A tryptophan sits near the start of a helix in this target, an Asp23/Gls24 family envelope stress response protein from Nocardia. Nearby lie a strand with backbone available for pairing, several arginines and a tyrosine-bearing loop. The binder is a 64-residue miniprotein.

Target sequence: MTSTVSAIAPPTAPPPVPAAEIDADSVRQVVIDAAREITGVARDVSAQAKLSRGTATLSLRLPIHYPMPIWQVTTVCRDHVLRRMRERVGIPVRRLTIDVAGLPRGVR

Starting binder: SREEFFRRLIYAMAEGEKGAPISLEDDGEERFYAFYDGKRLEVTKEEMDRIEEIQDEVFEELDQ

Predicted starting complex, target first:
């Protein structure tokens, strides 16, 4: 057996989460991973997810590095989290709350 | 005033407080909130633009 190493390419959307593995913890991780893909989001991202009656309620703590604009980063994060939820989980998001949890200076 | 309140919020956030003085909530409509005097106040989109200007002002002061 040999491992194949391919050239690095821009990531496509990650694969869907298998339906049997959809739970609060896996959804929480989808949200955290999505937030960390956004330029300017600091390392200390955390999230909570609750699943009820086929929908998700999400909360996210989002530290944003200065000089990134709060409004723009937060809005981009919202759009991206919702997109990753559609792509990977496929259940509706009833509510998403993003709490801006600080404006640390510098990069991670 | 609301502007002075927003300035205090930005200073607190810049100092790394763990509180969440600004939040976005989306339940089909996107809304912005700030915590003021133990209450949640809704912030307009125009005010969010002003807050980004205040952010620049505060960080320039802190960098001096």
């Amino acid at each position: 057996m040999t491992s194949t190493v391919s050239a690095i390419a821009p990531p496509t959307a990650p694969p869907p989460v298998p339906a049997a593995e959809i739970d609060a913890d896996s959804v929480r991780q989808v949200v955290i991973d999505a937030a960390r893909e956004i330029t300017g989001v600091a390392r200390d991202v955390s999230a909570q997810a609750k699943l009820s009656r086929g929908t998700a309620t999400l909360s996210l703590r989002l530290p944003i590095h200065y000089p990134m604009p709060i409004w723009q980063v937060t809005t981009v994060c919202r759009d991206h989290v919702l997109r990753r939820m559609r792509e990977r989980v496929g259940i509706p998001v009833r509510r998403l709350t993003i709490d801006v949890a600080g404006l640390p200076r510098g990069v991670r | 005033s609301r502007e002075e309140f927003f300035r205090r919020l930005i200073y607190a956030m810049a100092e790394g407080e763990k509180g969440a003085p600004i939040s976005l909530e989306d339940d089909g409509e996107e809304r912005f909130y700030a915590f003021y005097d133990g209450k949640r106040l809704e912030v307009t989109k125009e005010e969010m633009d002003r807050i980004e200007e205040i952010q620049d002002e505060v960080f320039e002061e802190l960098d001096q």

All structures and effects here come from computation, and none was measured experimentally. Below, residues numbered up to 64 are the binder's, and higher numbers, including that tryptophan, W71, are the target's. Each candidate is made from, and compared with, the best design so far: the incumbent.

## Candidate 1: first helix and strand

Q: What does M13→N + A14→D + L24→P do?

A: It is predicted to be very harmful, leaving no reliable placement of the binder. M13 lay against V100 and L103, while L24 touched T74 and R78 and paired its backbone with I98. Proline cannot donate a backbone hydrogen bond, and asparagine is polar, so either could be responsible.

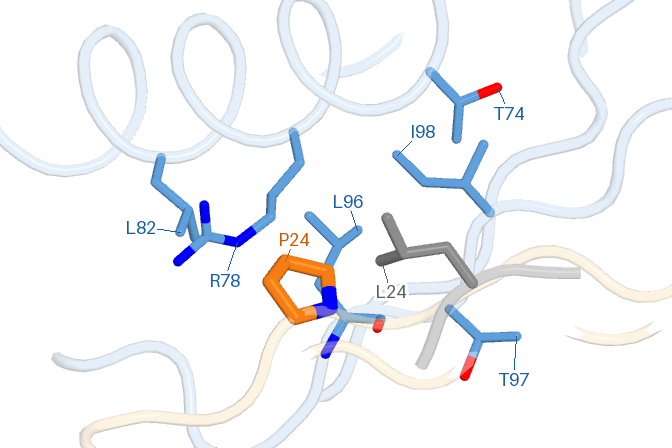
L24→P near T74, R78 and I98, overlaid on the earlier complex, with the old side chain gray, the new one orange and target residues blue. Here and below, any dashes link polar atoms that lie close in one sampled model; the description keeps to bonds found in a majority of the models.

## Candidate 2: positions 25, 52 and 55

Q: How does E25→F + E52→F + Q55→E fare?

A: This is also predicted to be very harmful, with no trustworthy complex. E25 formed a salt bridge with R95, while E52 and Q55 hydrogen-bonded to the backbone of W71 and M68. Phenylalanine offers no such polar contacts, and glutamate lacks glutamine's donor group.

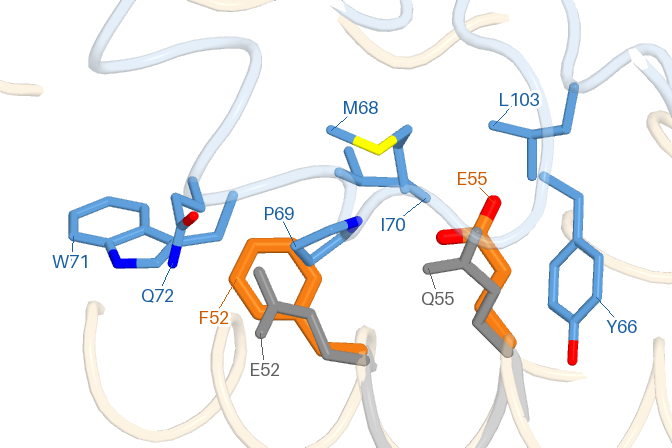
Q55→E and E52→F overlaid on the earlier complex, near M68, P69, I70 and W71.

## Candidate 3: the strand's end

Q: What about D26→P alone?

A: The substitution is predicted to be harmful. D26 made a salt bridge with R78 and a backbone hydrogen bond with L96, whereas proline only grazes them and I98. Losing both charge and backbone pairing probably outweighs new hydrogen bonds from S23 to D99 and D56 to Y66.

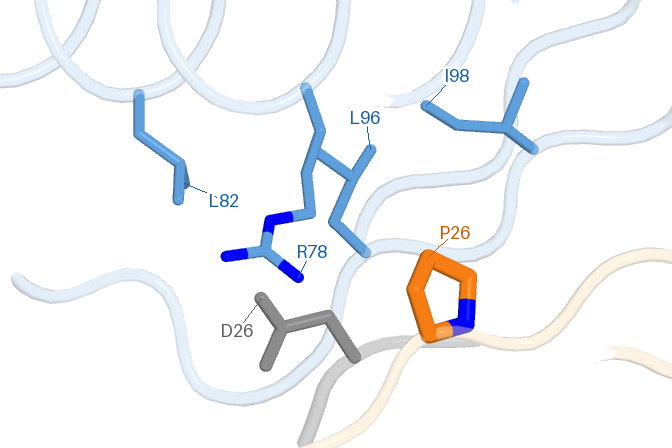
D26→P beside R78, L96 and I98.

## Candidate 4: three acidic residues

Q: And E25→D + D26→P + D63→S?

A: The trio is predicted to be severely harmful, and the binding arrangement becomes uncertain. The original residues formed salt bridges with R95, R78 and R105, respectively. Shortening one acid and removing another seems to compound the proline's cost.

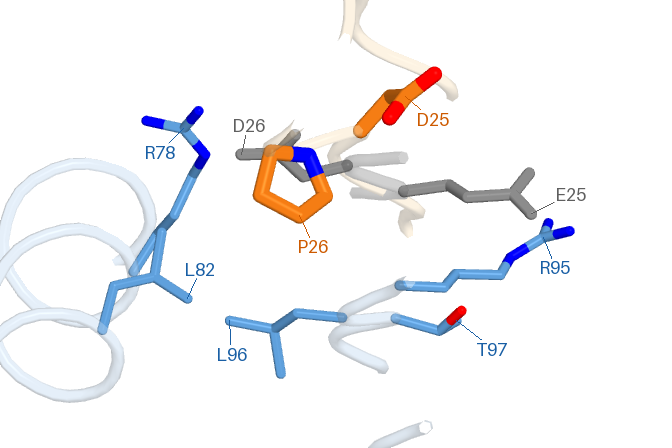
D26→P and E25→D near R78, R95 and L96.

## Candidate 5: around the target's R78

Q: What follows from L24→Q + D27→E + E30→D?

A: They are predicted to be harmful together. D30 gains a salt bridge with R78, but Q24 loses leucine's contacts and merely brushes L96, and E27 leaves R95. D26 also stops pairing with L96, suggesting that one new charge pair cannot make up for a loosened strand.

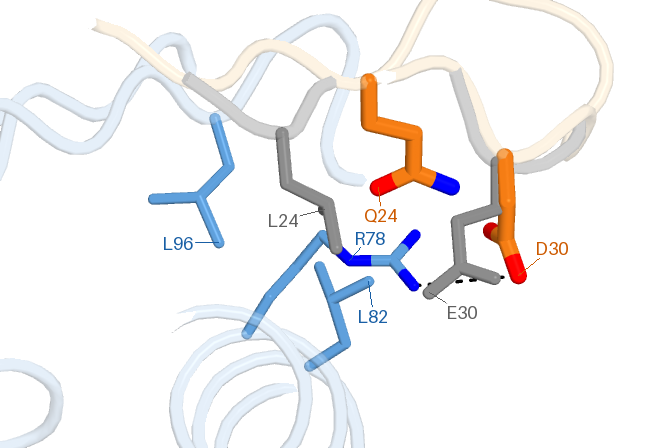
L24→Q and E30→D near R78, L82 and L96, with the old binder overlaid on the new complex.

## Candidate 6: facing the tryptophan

Q: What does M48→I do by itself?

A: It is predicted to be helpful, and this design becomes the incumbent. Methionine in the second helix rested on W71, yet isoleucine hardly reaches it. Elsewhere, M13 meets I70, A14 meets Y66 and S23 hydrogen-bonds to D99, while F59 leaves R105. The stiffer, branched side chain may help by changing how the binder settles.

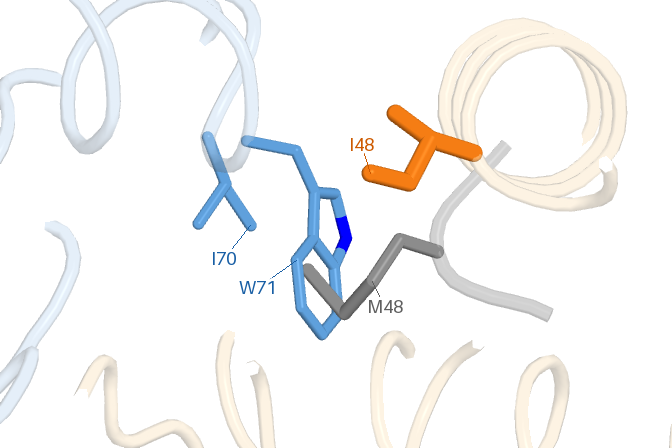
M48→I beside I70 and W71.

## Candidate 7: hydrophobic substitutions

Q: How does D26→M + A34→V + I51→F compare?

A: It is predicted to be strongly harmful. M26 keeps the backbone bond to L96 but trades the R78 salt bridge for contact with L82. F51 touches I70 where isoleucine touched W71, and position 34 stays off the target. Lost charge or extra bulk could explain the result.

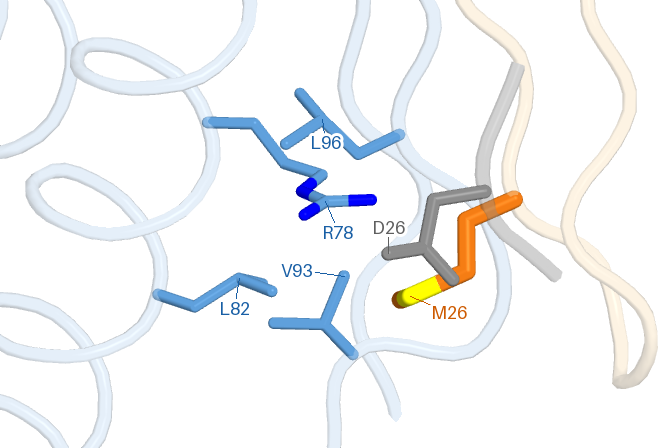
D26→M among R78, L82, V93 and L96.

## Candidate 8: mid-strand

Q: What is the effect of S23→R?

A: This single change is predicted to be very harmful, and no dependable complex emerges. Serine hydrogen-bonded to D99. Arginine might seem a natural partner for that aspartate, but it is probably too long for this spot, and it adds positive charge facing an arginine-rich site.

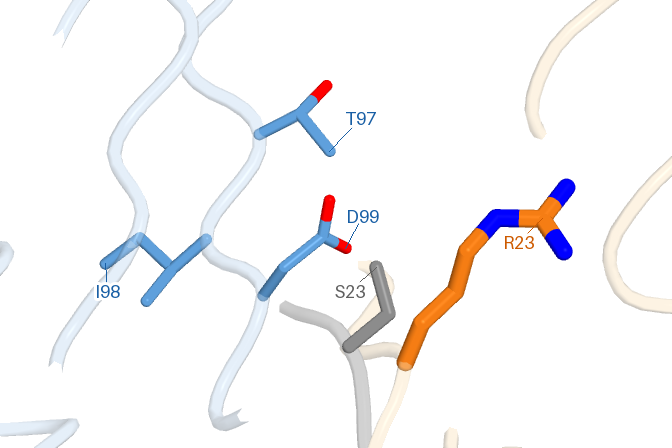
S23→R beside T97, I98 and D99.

## Candidate 9: three nonpolar contacts

Q: Where does I22→Y + F32→T + F59→I lead?

A: The combination is predicted to be highly harmful, with the binder's position unresolved. I22 nestled against I70, W71 and V100, F32 against W71 and T74, and F59 against Y66, P67 and L103. Tyrosine may crowd the first patch while smaller residues underfill the others.

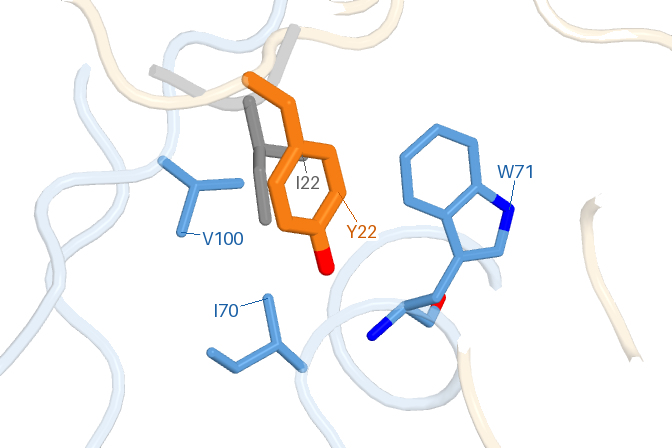
I22→Y near I70, W71 and V100.

## Candidate 10: positions 18, 21 and 56

Q: What comes of K18→D + P21→L + D56→E?

A: The set is predicted to be helpful and is carried forward. Proline scarcely reached V100, but L21 pairs with its backbone and lies against I70 and W71, taking over I22's role. S23 now pairs with I98, so the strand appears to slide by one residue. Leucine is the likeliest cause, since positions 18 and 56 make no lasting target contact, but it is not tested alone.

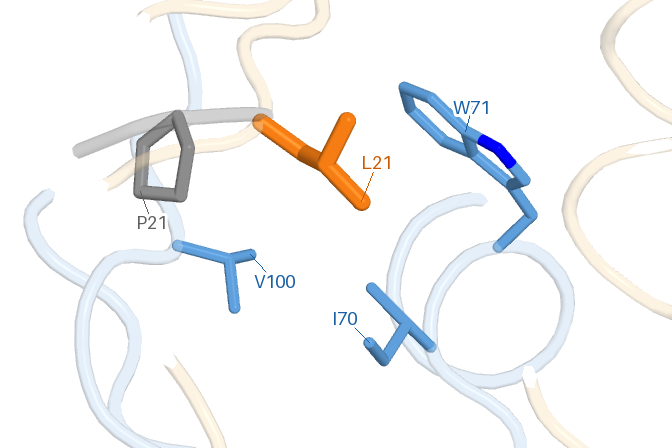
P21→L beside I70, W71 and V100.

## Candidate 11: the second strand

Q: How does F32→L fare alone?

A: It is predicted to be harmful. Leucine still touches W71, but E52 loses its contact there and A14 leaves Y66. Phenylalanine's broad, flat ring probably supports the tryptophan and its neighbours better.

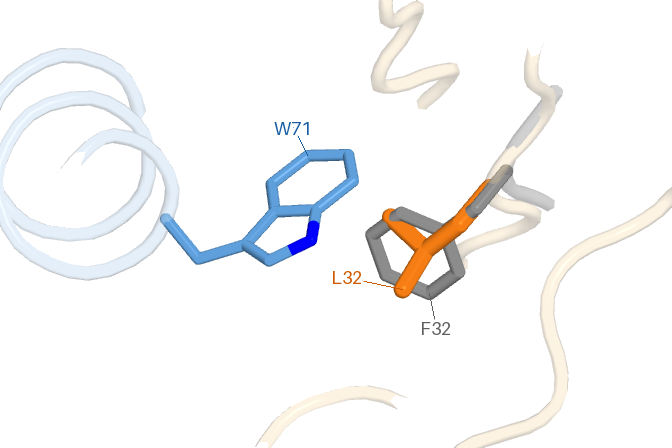
F32→L beside W71.

## Candidate 12: aliphatic side chains

Q: What about I22→L + I48→V + E52→L?

A: These are predicted to be very harmful together. Position 22 moves from D99 to T97, V48 stays on W71, and L52 touches P69 as well as W71. Such modest contact changes do not explain so large a decline.

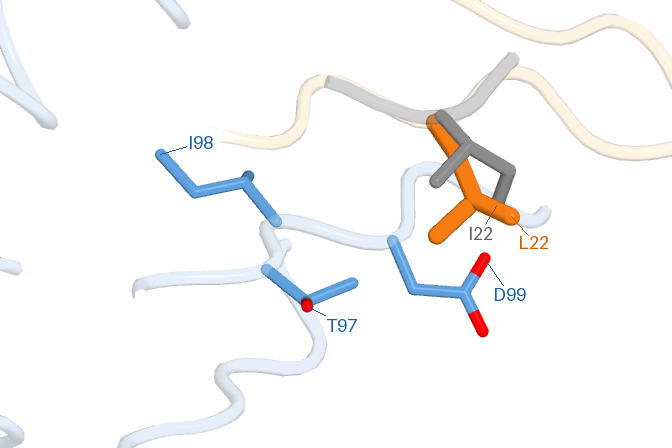
I22→L near T97, I98 and D99.

## Candidate 13: strand and second helix

Q: What does L24→E + E25→D + F59→H bring?

A: It is predicted to be helpful, giving a new incumbent. Since the strand slid, position 24 faces R95, and glutamate adds a salt bridge that leucine could not make. D25 retains glutamate's salt bridge with R78 and backbone bond with L96. H59 keeps Y66 and P67 but lets go of L103. The added charge pair plausibly contributes, though no substitution is isolated.

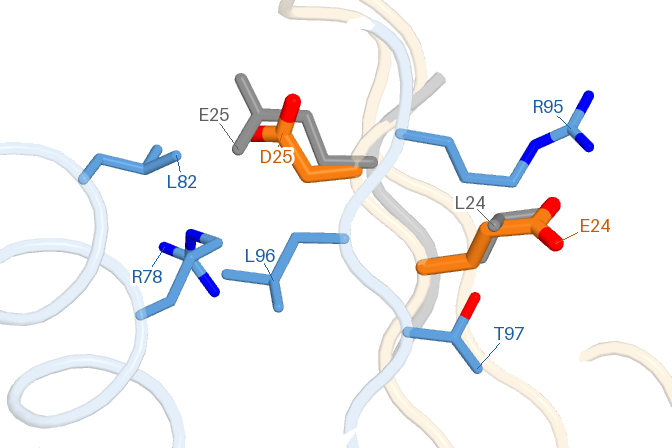
E25→D and L24→E near R78, R95 and L96.

## Candidate 14: basic side chains

Q: How does V43→I + I48→R + Q55→K turn out?

A: It is predicted to be severely harmful, yielding no credible complex. V43 was off the interface, but I48 touched W71 and Q55 hydrogen-bonded to the backbone of M68 and I70. Lysine cannot both donate and accept as glutamine does, and two more positive charges may suit this site poorly.

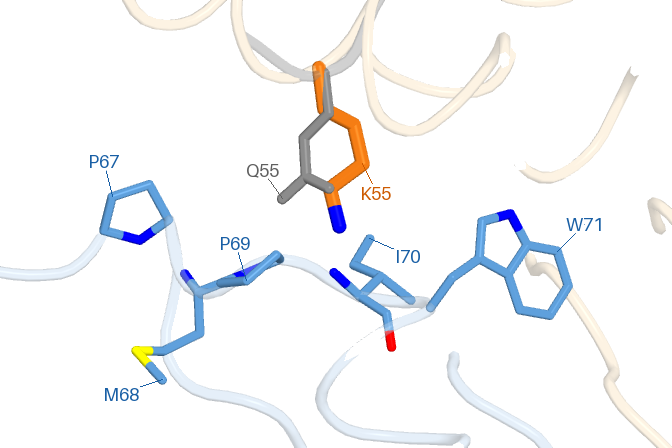
Q55→K overlaid on the earlier complex, near M68, P69 and I70.

## Candidate 15: larger side chains

Q: What happens with A20→V + E30→W + F32→Y?

A: The result is predicted to be very harmful. W30 swaps a salt bridge with R78 for contact with R78 and L96, and Y32 keeps W71 while hydrogen-bonding to T75. However, V20 loses A101, and D26 loses a salt bridge with R95. The added bulk may unseat the first strand.

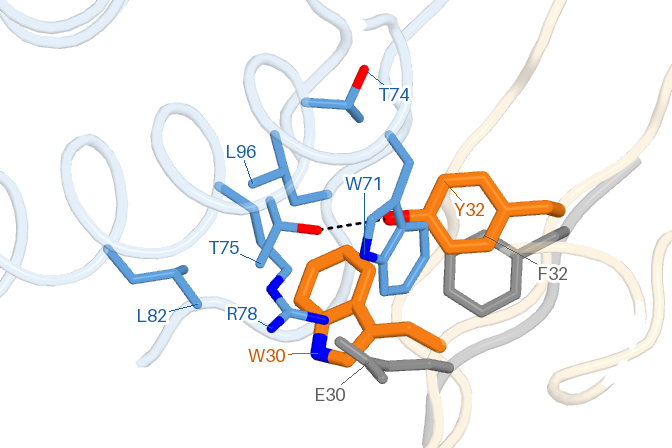
E30→W and F32→Y near W71, T75, R78 and L96.

## Candidate 16: positions 13, 30 and 59

Q: And M13→L + E30→L + H59→F?

A: This is predicted to be helpful, and it replaces the incumbent. Position 13 shifts from V100 to L103, gaining a backbone hydrogen bond and keeping A101. The restored F59 also reaches L103. L30 leans on R78, which loses its salt bridges with positions 25 and 30. Better nonpolar fit appears to outweigh those losses, with the credit shared.

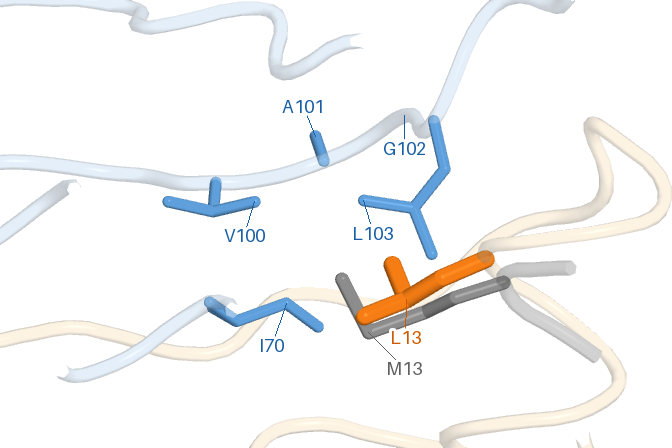
M13→L near V100, A101 and L103.

## Candidate 17: positions 13, 21 and 24

Q: What does L13→P + L21→A + E24→I do?

A: It is predicted to be strongly harmful. P13 loses the backbone bond with L103, and A21 gives up I70, W71 and pairing with V100. The binder shifts, with I24 leaving R95 to pair with I98 and D25 separating from L96. The leucines may have been holding the strand in register.

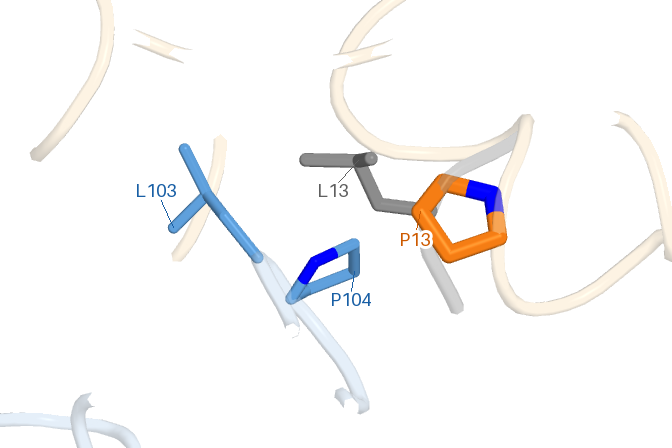
L13→P near L103 and P104, with the old binder overlaid on the new complex.

## Candidate 18: positions 20, 32 and 48

Q: How does A20→G + F32→E + I48→P compare?

A: The group is predicted to be harmful. E32 adds a hydrogen bond to W71, but P48 loses its backbone bond there, G20 leaves A101 and L21 leaves I70. The new polar contact apparently cannot offset those losses.

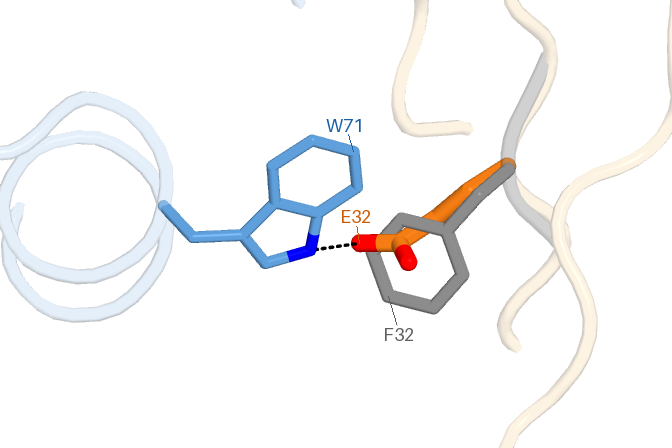
F32→E beside W71.

## Candidate 19: helix, loop and strand

Q: What is the effect of I10→V + E17→S + F32→M?

A: It is predicted to be very harmful. Positions 10 and 17 had only glancing contacts, with I70 and A101. M32 still touches W71, but I51 no longer does, and I48 loses its backbone bond to it. As with leucine at 32, losing the ring may disturb the surrounding fit.

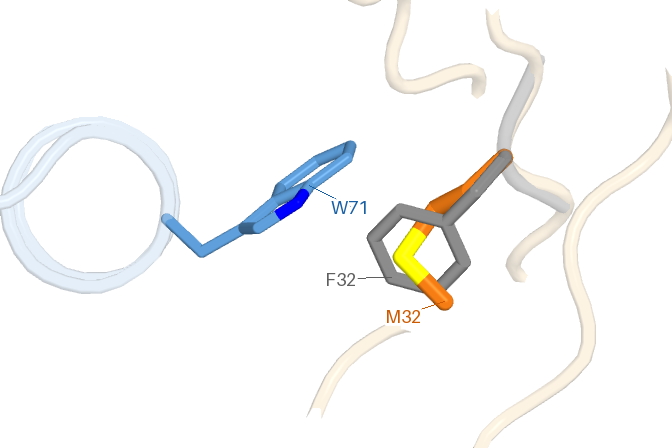
F32→M beside W71.

## What this target wants

The best design is candidate 16, predicted to be far better than the start, with a confidently modelled interface. It carries M13→L + K18→D + P21→L + L24→E + E25→D + E30→L + M48→I + D56→E.

Final binder: SREEFFRRLIYALAEGEDGALISEDDDGELRFYAFYDGKRLEVTKEEIDRIEEIQEEVFEELDQ

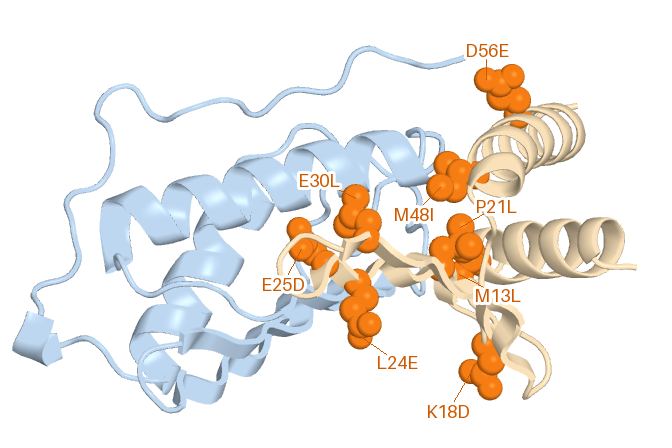
The final complex, with the target pale blue, the binder pale orange and side chains that differ from the start as orange spheres.

The predictions favor a binder strand paired along the target's backbone, with L21, S23, D25 and D27 bonding to V100, I98, L96 and R94. They favor leucine at 21, small serine at 23, and acids at 24 to 26 facing R78, R94 and R95, although R78 also accepts L30's nonpolar contact.

Around W71, they favor phenylalanine at 32 and isoleucine at 48, alongside L21, I51 and E52. Q55 supplies an amide for the backbone of M68 and I70, while L13 and F59 cover L103, and F59 and D63 engage Y66.

The clearest things to avoid, each predicted to be harmful alone, are arginine at 23, leucine at 32 and, in the starting strand register, proline at 26. Grouped substitutions also argue, less directly, against proline at other backbone-bonding positions, positive charges at 48 and 55, and extra bulk beside the paired strand.